# Residue replacements in a minibinder against an Agrobacterium GyrI-like protein

Target, a GyrI-like small molecule binding domain-containing protein from Agrobacterium: MVEDKEIAVLNPGEVVAAAITVRGGFITEAQGLEIAKPALNAWQRQQMMRLPEGHRFEFTDSFVDKPQGEHSVRRELTVVKIDEDKA

Starting minibinder, 94 residues: SEYEIKLEDDVYLKIYEKDGKLYIEFYDKDDGDIIESVTIEELPSNPKNVENEIDIPVSYDGDSLTFTLKIYEYDKDDKDKDKRTLLFSFTYTR

Modelled complex:
Amino acid sequence: MVEDKEIAVLNPGEVVAAAITVRGGFITEAQGLEIAKPALNAWQRQQMMRLPEGHRFEFTDSFVDKPQGEHSVRRELTVVKIDEDKA
Amino acid sequence: SEYEIKLEDDVYLKIYEKDGKLYIEFYDKDDGDIIESVTIEELPSNPKNVENEIDIPVSYDGDSLTFTLKIYEYDKDDKDKDKRTLLFSFTYTR
Repeated sequence: MVEDKEIAVLNPGEVVAAAITVRGGFITEAQGLEIAKPALNAWQRQQMMRLPEGHRFEFTDSFVDKPQGEHSVRRELTVVKIDEDKA
Repeated sequence: SEYEIKLEDDVYLKIYEKDGKLYIEFYDKDDGDIIESVTIEELPSNPKNVENEIDIPVSYDGDSLTFTLKIYEYDKDDKDKDKRTLLFSFTYTR
């Protein structure tokens, strides 16, 4: 429950990030990545209310070096202005 | 956006995103019945310059089927990581 925190609209150039870690001895790296994707997608869509008008997110995914049995993907969102001169 | 993991001959785990929510379902593959389902409606959002770390521990115990999902929020500047806040916990055992 997020009652005492107001989610502020982001300024251009600001960065928000999340890392999803999937743990399981039976989980392969490929499976861990596939599990992380829906969670990152859900998280990113929940950030949409933080976009200023006329802007969109660009994202970059990277692997986070973790101990054995862990699979972690970090997604970094950057606020970029929508280019009106290009469709 | 949909992924399935076989846990037993007749039990599958499905994970997907829809409309910004994370859905986790256990189902019987043979008859299509949902054994258990969880919806995560709100994932952690951190203040500016603070990174979320979200843990999804998925495990299987050979004597019994156990699935545990925990979601924590950390401050990325917290070197010790022991000040994480548990936001959600779900355990399924069969």

The site has two parts. Binder strand 5 pairs with the target strand running from A17 to R23, while the binder's sheet and loops cover a helical face spanning target Q31 to Q46. All structures here come from models, and the effects on binding are predicted from them rather than measured.

Each variant is built on and compared with the reference, the best design so far. Replacements are always in the binder, and target residues are labelled as such.

## E42→R + D55→V

Loop residue E42 grazes target Q46, and D55 on strand 5 forms a salt bridge with target R23. The modelled interaction gets weaker. R42 stays peripheral, and V55 only brushes target T21. Losing the bridge is the likely cost, despite new polar contacts elsewhere.

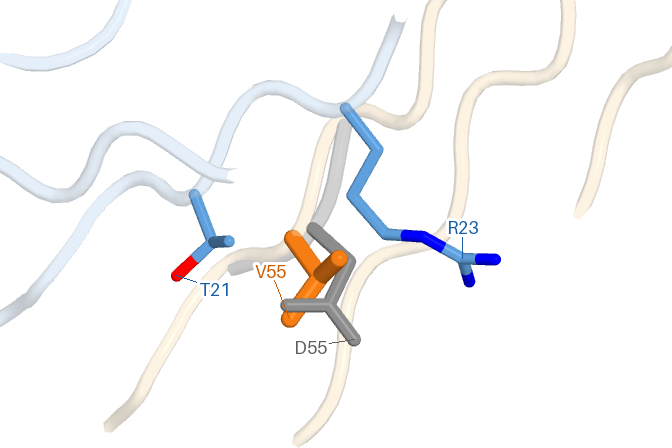
D55→V near target T21 and R23, with the old side chain gray, the new one orange and target residues blue. The close-ups each come from a single predicted structure, whose polar contacts are dashed; the text goes by what most predictions agree on, which may be fewer bonds.

## D19→L + L22→R

D19, in a loop, lies at the edge of target R45, while L22 on strand 3 rests on target P38 and A39. This pair makes the modelled interaction far weaker, with no reliable placement of the binder. Burying arginine against a nonpolar stretch of helix is a plausible cause.

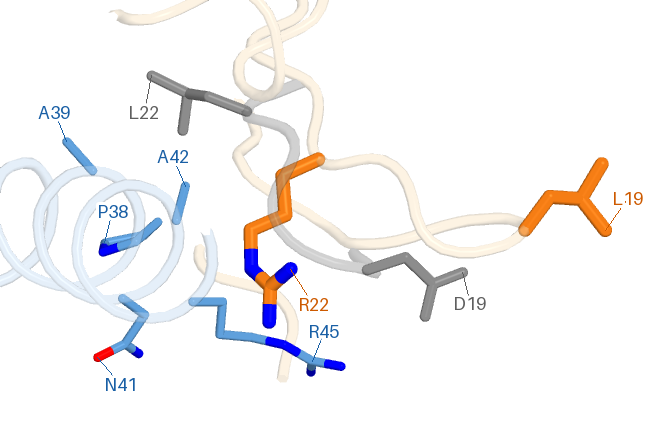
L22→R + D19→L, overlaid on the reference pose beside target P38, A39 and R45.

## I15→M + E53→H

I15 on strand 2 contacts target P38, and E53 on strand 5 skims target A19, T21 and K66. The modelled interaction is about the same, so the reference stands. M15 additionally reaches target I35 and H53 hydrogen-bonds to target T21, but D55 packs less against target R23, perhaps offsetting these gains.

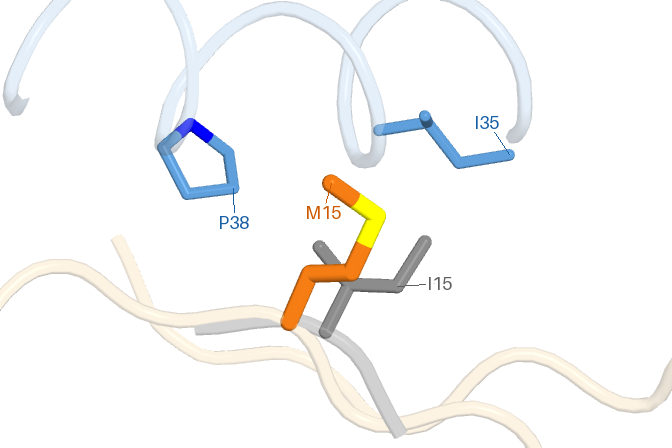
I15→M with target I35 and P38.

## E17→F + P44→V

E17 on strand 2 lies against target P38, N41 and A42 and forms a salt bridge with target R45. The backbone of loop residue P44 hydrogen-bonds to target W43. A much weaker modelled interaction results, without a dependable pose. The missing acid or a loop loosened by losing proline could be responsible.

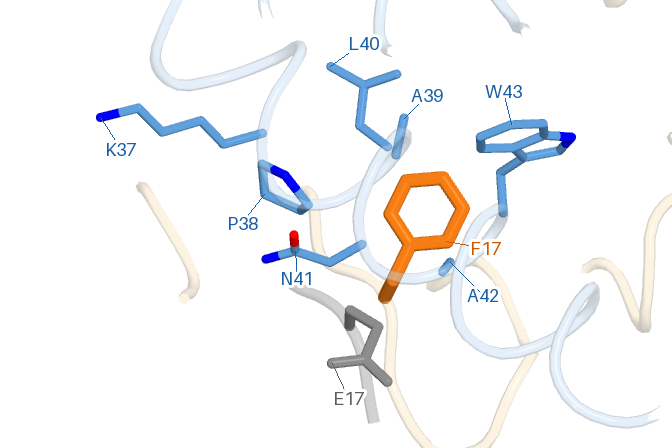
E17→F, overlaid on the reference pose along target K37 to W43.

## I15→R + L43→I

I15 touches target P38, and loop residue L43 sits against target A42 and W43. The modelled interaction weakens sharply, and the binder's position becomes uncertain. Since methionine is tolerated at position 15, arginine's charge is a suspect, though the branching of I43 may also disturb packing.

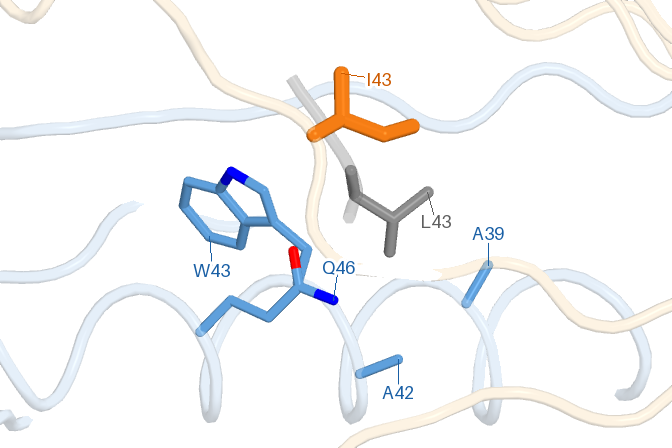
L43→I, overlaid on the reference pose near target A42, W43 and Q46.

## D55→N + S59→W

D55 pairs with target R23, while S59, further along strand 5, grazes target F26. Here the modelled interaction is weaker. N55 hydrogen-bonds to target T21 and W59 leans on target R23, but these neutral contacts apparently do not make up for the charge pair.

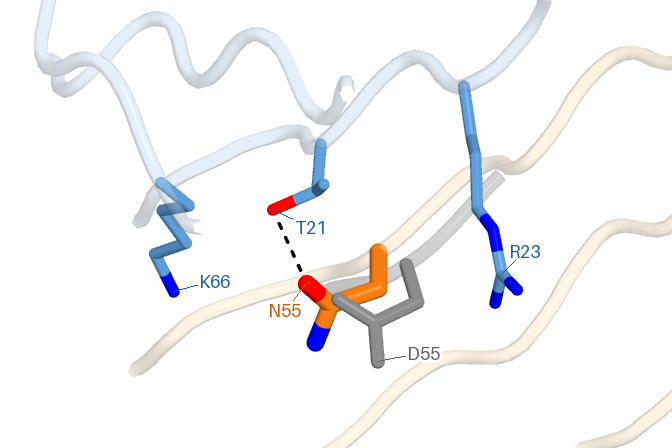
D55→N with target T21, R23 and K66.

## L22→D + I54→V

L22 covers target P38 and A39. I54 pairs its backbone with target A19 and T21 and sets its side chain against target I20. The modelled interaction becomes far weaker, and no convincing complex emerges. Position 22 again receives a charge at a nonpolar contact, although the shorter valine may contribute.

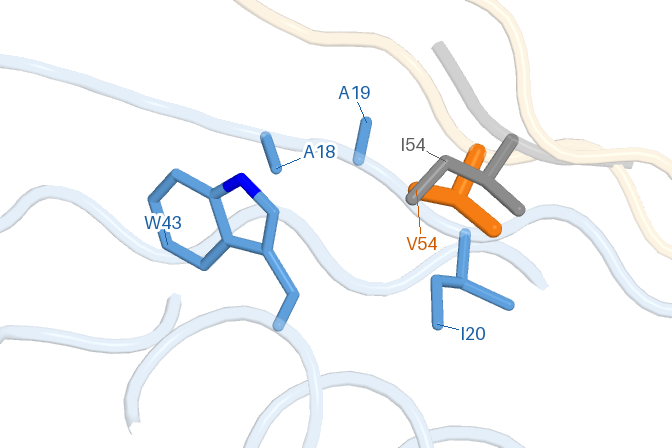
I54→V near target A18, A19, I20 and W43.

## I40→L + E41→D

I40 on strand 4 has no lasting target contact, and the backbone of E41 hydrogen-bonds to target Q46. The modelled interaction weakens. D41 keeps that bond and L40 just reaches the same residue, so the contacts do not explain the loss.

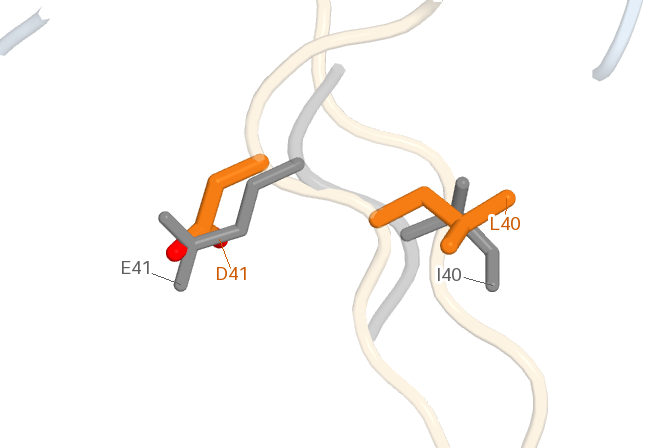
I40→L + E41→D, with no target residue near enough to draw.

## L43→K + I54→Y

L43 contacts target A42 and W43, and I54 contacts target I20. With both replaced, the modelled interaction is much weaker and the pose is unresolved. Lysine may suit the nonpolar patch poorly, or tyrosine may crowd the paired strands.

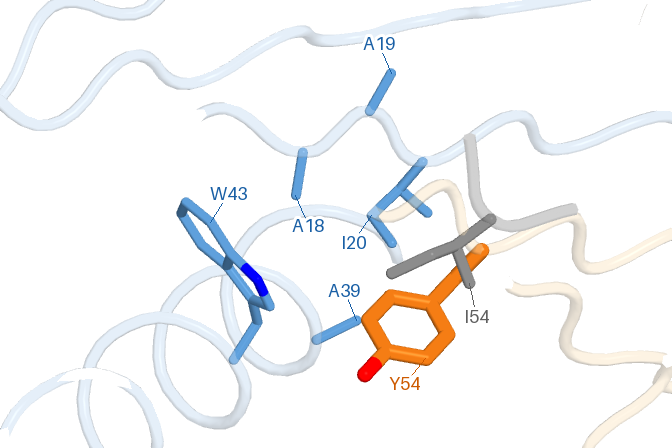
I54→Y near target I20, A39 and W43.

## D55→N + E73→K

D55 bridges to target R23, whereas E73 on strand 6 makes no consistent target contact. The variant has a weaker modelled interaction. N55 again turns to target T21, and K73 stays out of the interface. Every variant that neutralizes D55 loses ground, suggesting that target R23 favors an acidic partner.

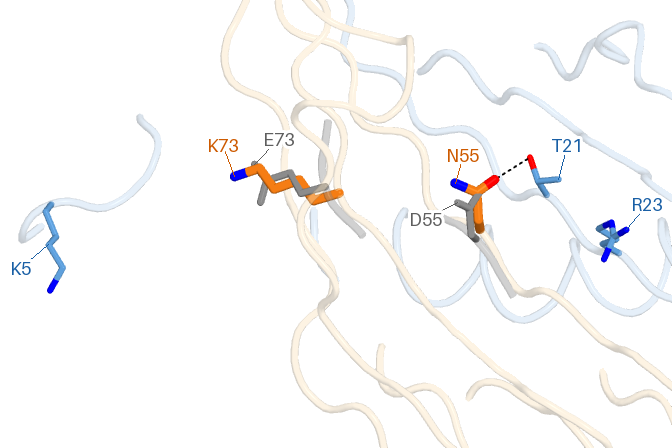
D55→N + E73→K with target K5, T21 and R23.

## E53→K + P57→E

On strand 5, E53 lightly touches target A19, T21 and K66, and P57 brushes target R23. The modelled interaction gets stronger, and this variant replaces the starting design as the reference. E57 lies against target R23, I56 gains contact with target I35, and K53 only grazes target A19. A second acid near the arginine may help, as may removing proline from a pairing strand.

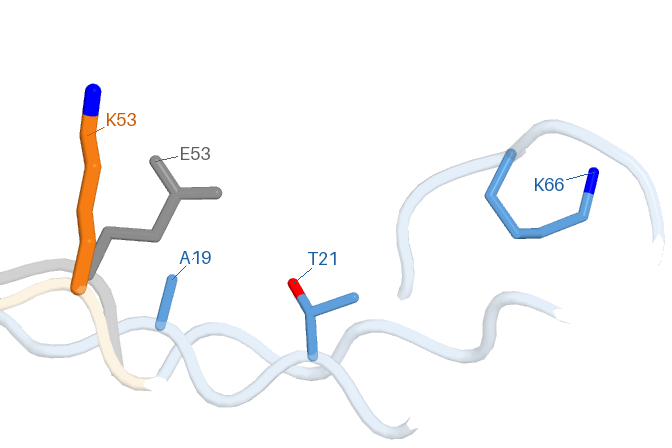
E53→K with target A19, T21 and K66.

## P47→A + N52→Y

Loop residue P47 skims target R50. N52 pairs its backbone with target A17 and A19, touches target A18 and hydrogen-bonds to target W43. The modelled interaction strengthens, and both replacements are carried forward.

The pose shifts, sliding the strand pairing by two residues. Y52 now pairs with target A19 and T21 and nestles against target I20 and W43. K48 pairs with target A17, and E51 gives up a salt bridge with target R74. An aromatic ring filling that hydrophobic patch plausibly favors the new arrangement, although A47 may also free the loop.

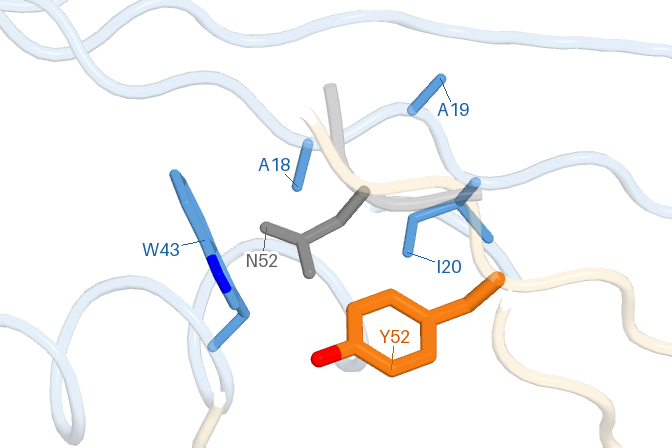
N52→Y near target I20 and W43, with the old binder overlaid on the new pose.

## E42→L + V58→R

E42 has only glancing contact with target K5 and Q46, and V58 rests on target F26. The result is a stronger modelled interaction and a new reference. L42 takes over from L43 against target W43, while R58 keeps the contact with target F26. A nonpolar side chain beside the tryptophan is the likelier benefit, though neither replacement is tested alone.

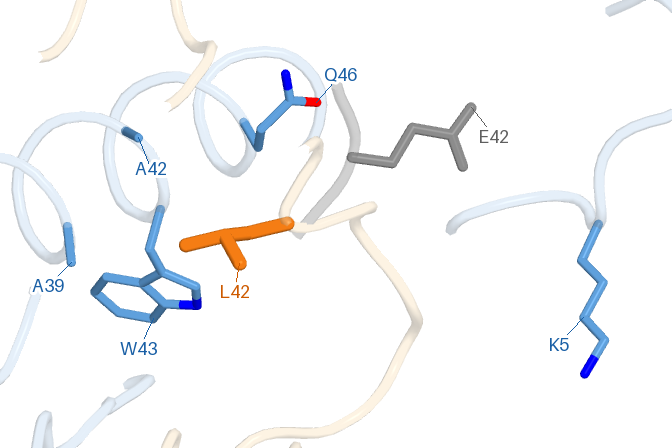
E42→L near target A42, W43 and Q46.

## E51→K + Y52→H

E51 now touches target A19 and T21 and forms a salt bridge with target K66, while Y52 lies against target I20 and W43. The modelled interaction gets far weaker. K51 puts a positive charge beside target K66, and H52 keeps the backbone pairing but loses target W43. Repulsion and reduced packing probably both count.

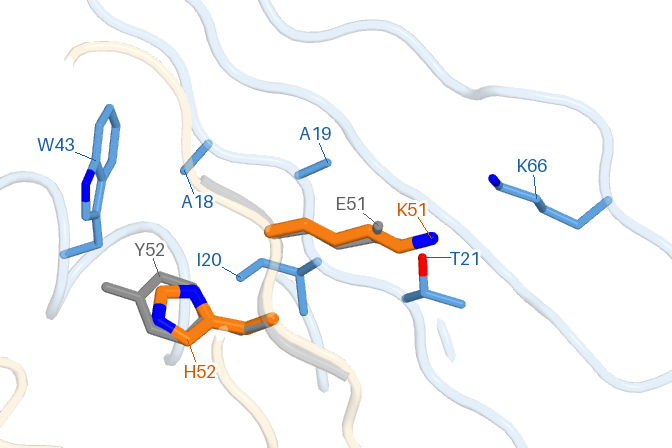
E51→K + Y52→H with target I20, W43 and K66.

## Y3→L + L42→M

Y3 on strand 1 spans target E34, K37 and P38, and L42 contacts target W43. The modelled interaction is essentially unchanged, and the reference stays. M42 adds target A39 and A42, but L3 retains only target E34, and I54 loses its packing on target I20 and I35. Gains and losses may cancel.

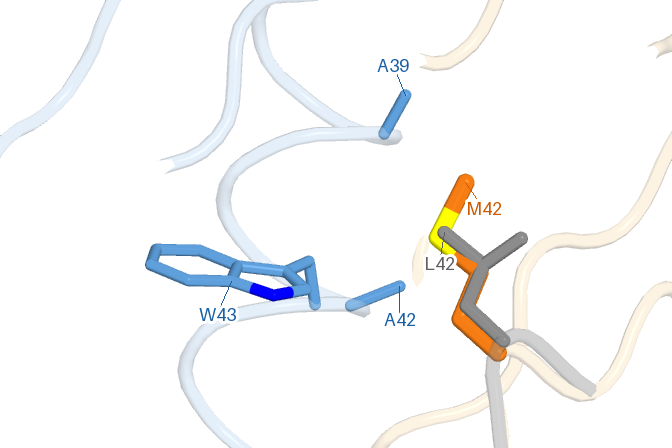
L42→M with target A39, A42 and W43.

## E17→K + E51→D

E17 and E51 form salt bridges with target R45 and K66, respectively. Replacing them leaves the modelled interaction much weaker. K17 faces the like charge of target R45, and D51 merely brushes target A19, apparently too short to keep its bridge. Losing both charge pairs is the probable cause.

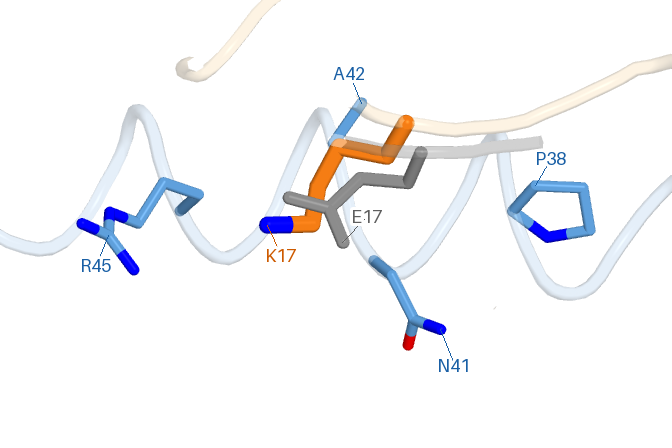
E17→K with target P38, N41, A42 and R45.

## L42→T + I54→Q

L42 sits against target W43, and I54 against target I20 and I35. The modelled interaction weakens greatly. T42 hardly reaches the tryptophan, and Q54 keeps its backbone bonds to target T21 and R23 but loses its packing. Polar side chains seem ill suited to this hydrophobic surface.

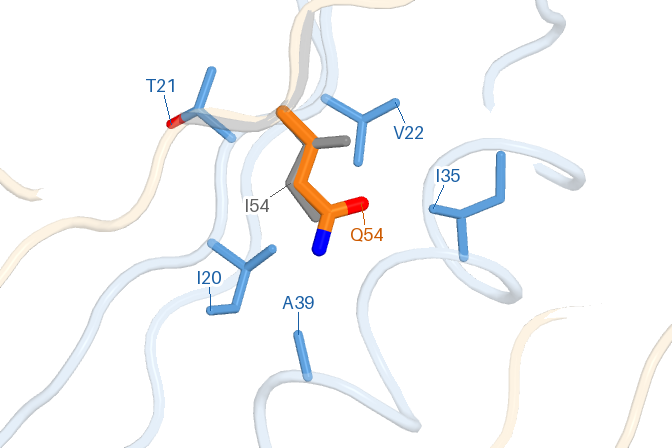
I54→Q near target I20, V22 and I35.

## What the predictions favor

The best design carries E42→L + P47→A + N52→Y + E53→K + P57→E + V58→R. Its modelled interaction is far stronger than that of the starting design, and its interface is predicted with confidence.

Final sequence: SEYEIKLEDDVYLKIYEKDGKLYIEFYDKDDGDIIESVTIELLPSNAKNVEYKIDIERSYDGDSLTFTLKIYEYDKDDKDKDKRTLLFSFTYTR

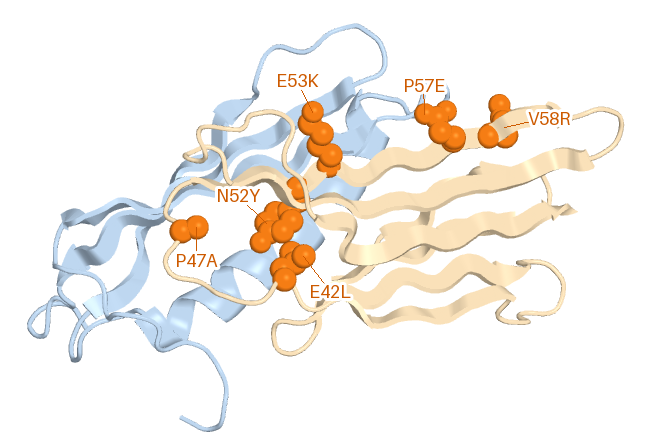
The final complex, with the target pale blue, the binder pale orange and the replaced side chains as orange spheres.

The predictions favor a binder strand that pairs with target A17 to R23, here through the backbones of K48, V50, Y52, I54 and I56. Hydrophobic side chains support that pairing: a large aromatic at position 52 against target I20 and W43, isoleucine at 54, and leucine or methionine at 42. Nonpolar residues at binder positions 15 and 22 cover the helix around target P38.

Around this core, the predictions favor acids facing the target's basic residues: E17 at target R45, E51 at target K66, and D55 and E57 at target R23, where E57 holds the final salt bridge. They argue against removing, shortening or reversing these acids, putting charge at positions 15 or 22, and placing small or strongly polar residues at 42, 52 or 54. Because the replacements come in pairs, each single-position preference remains an inference.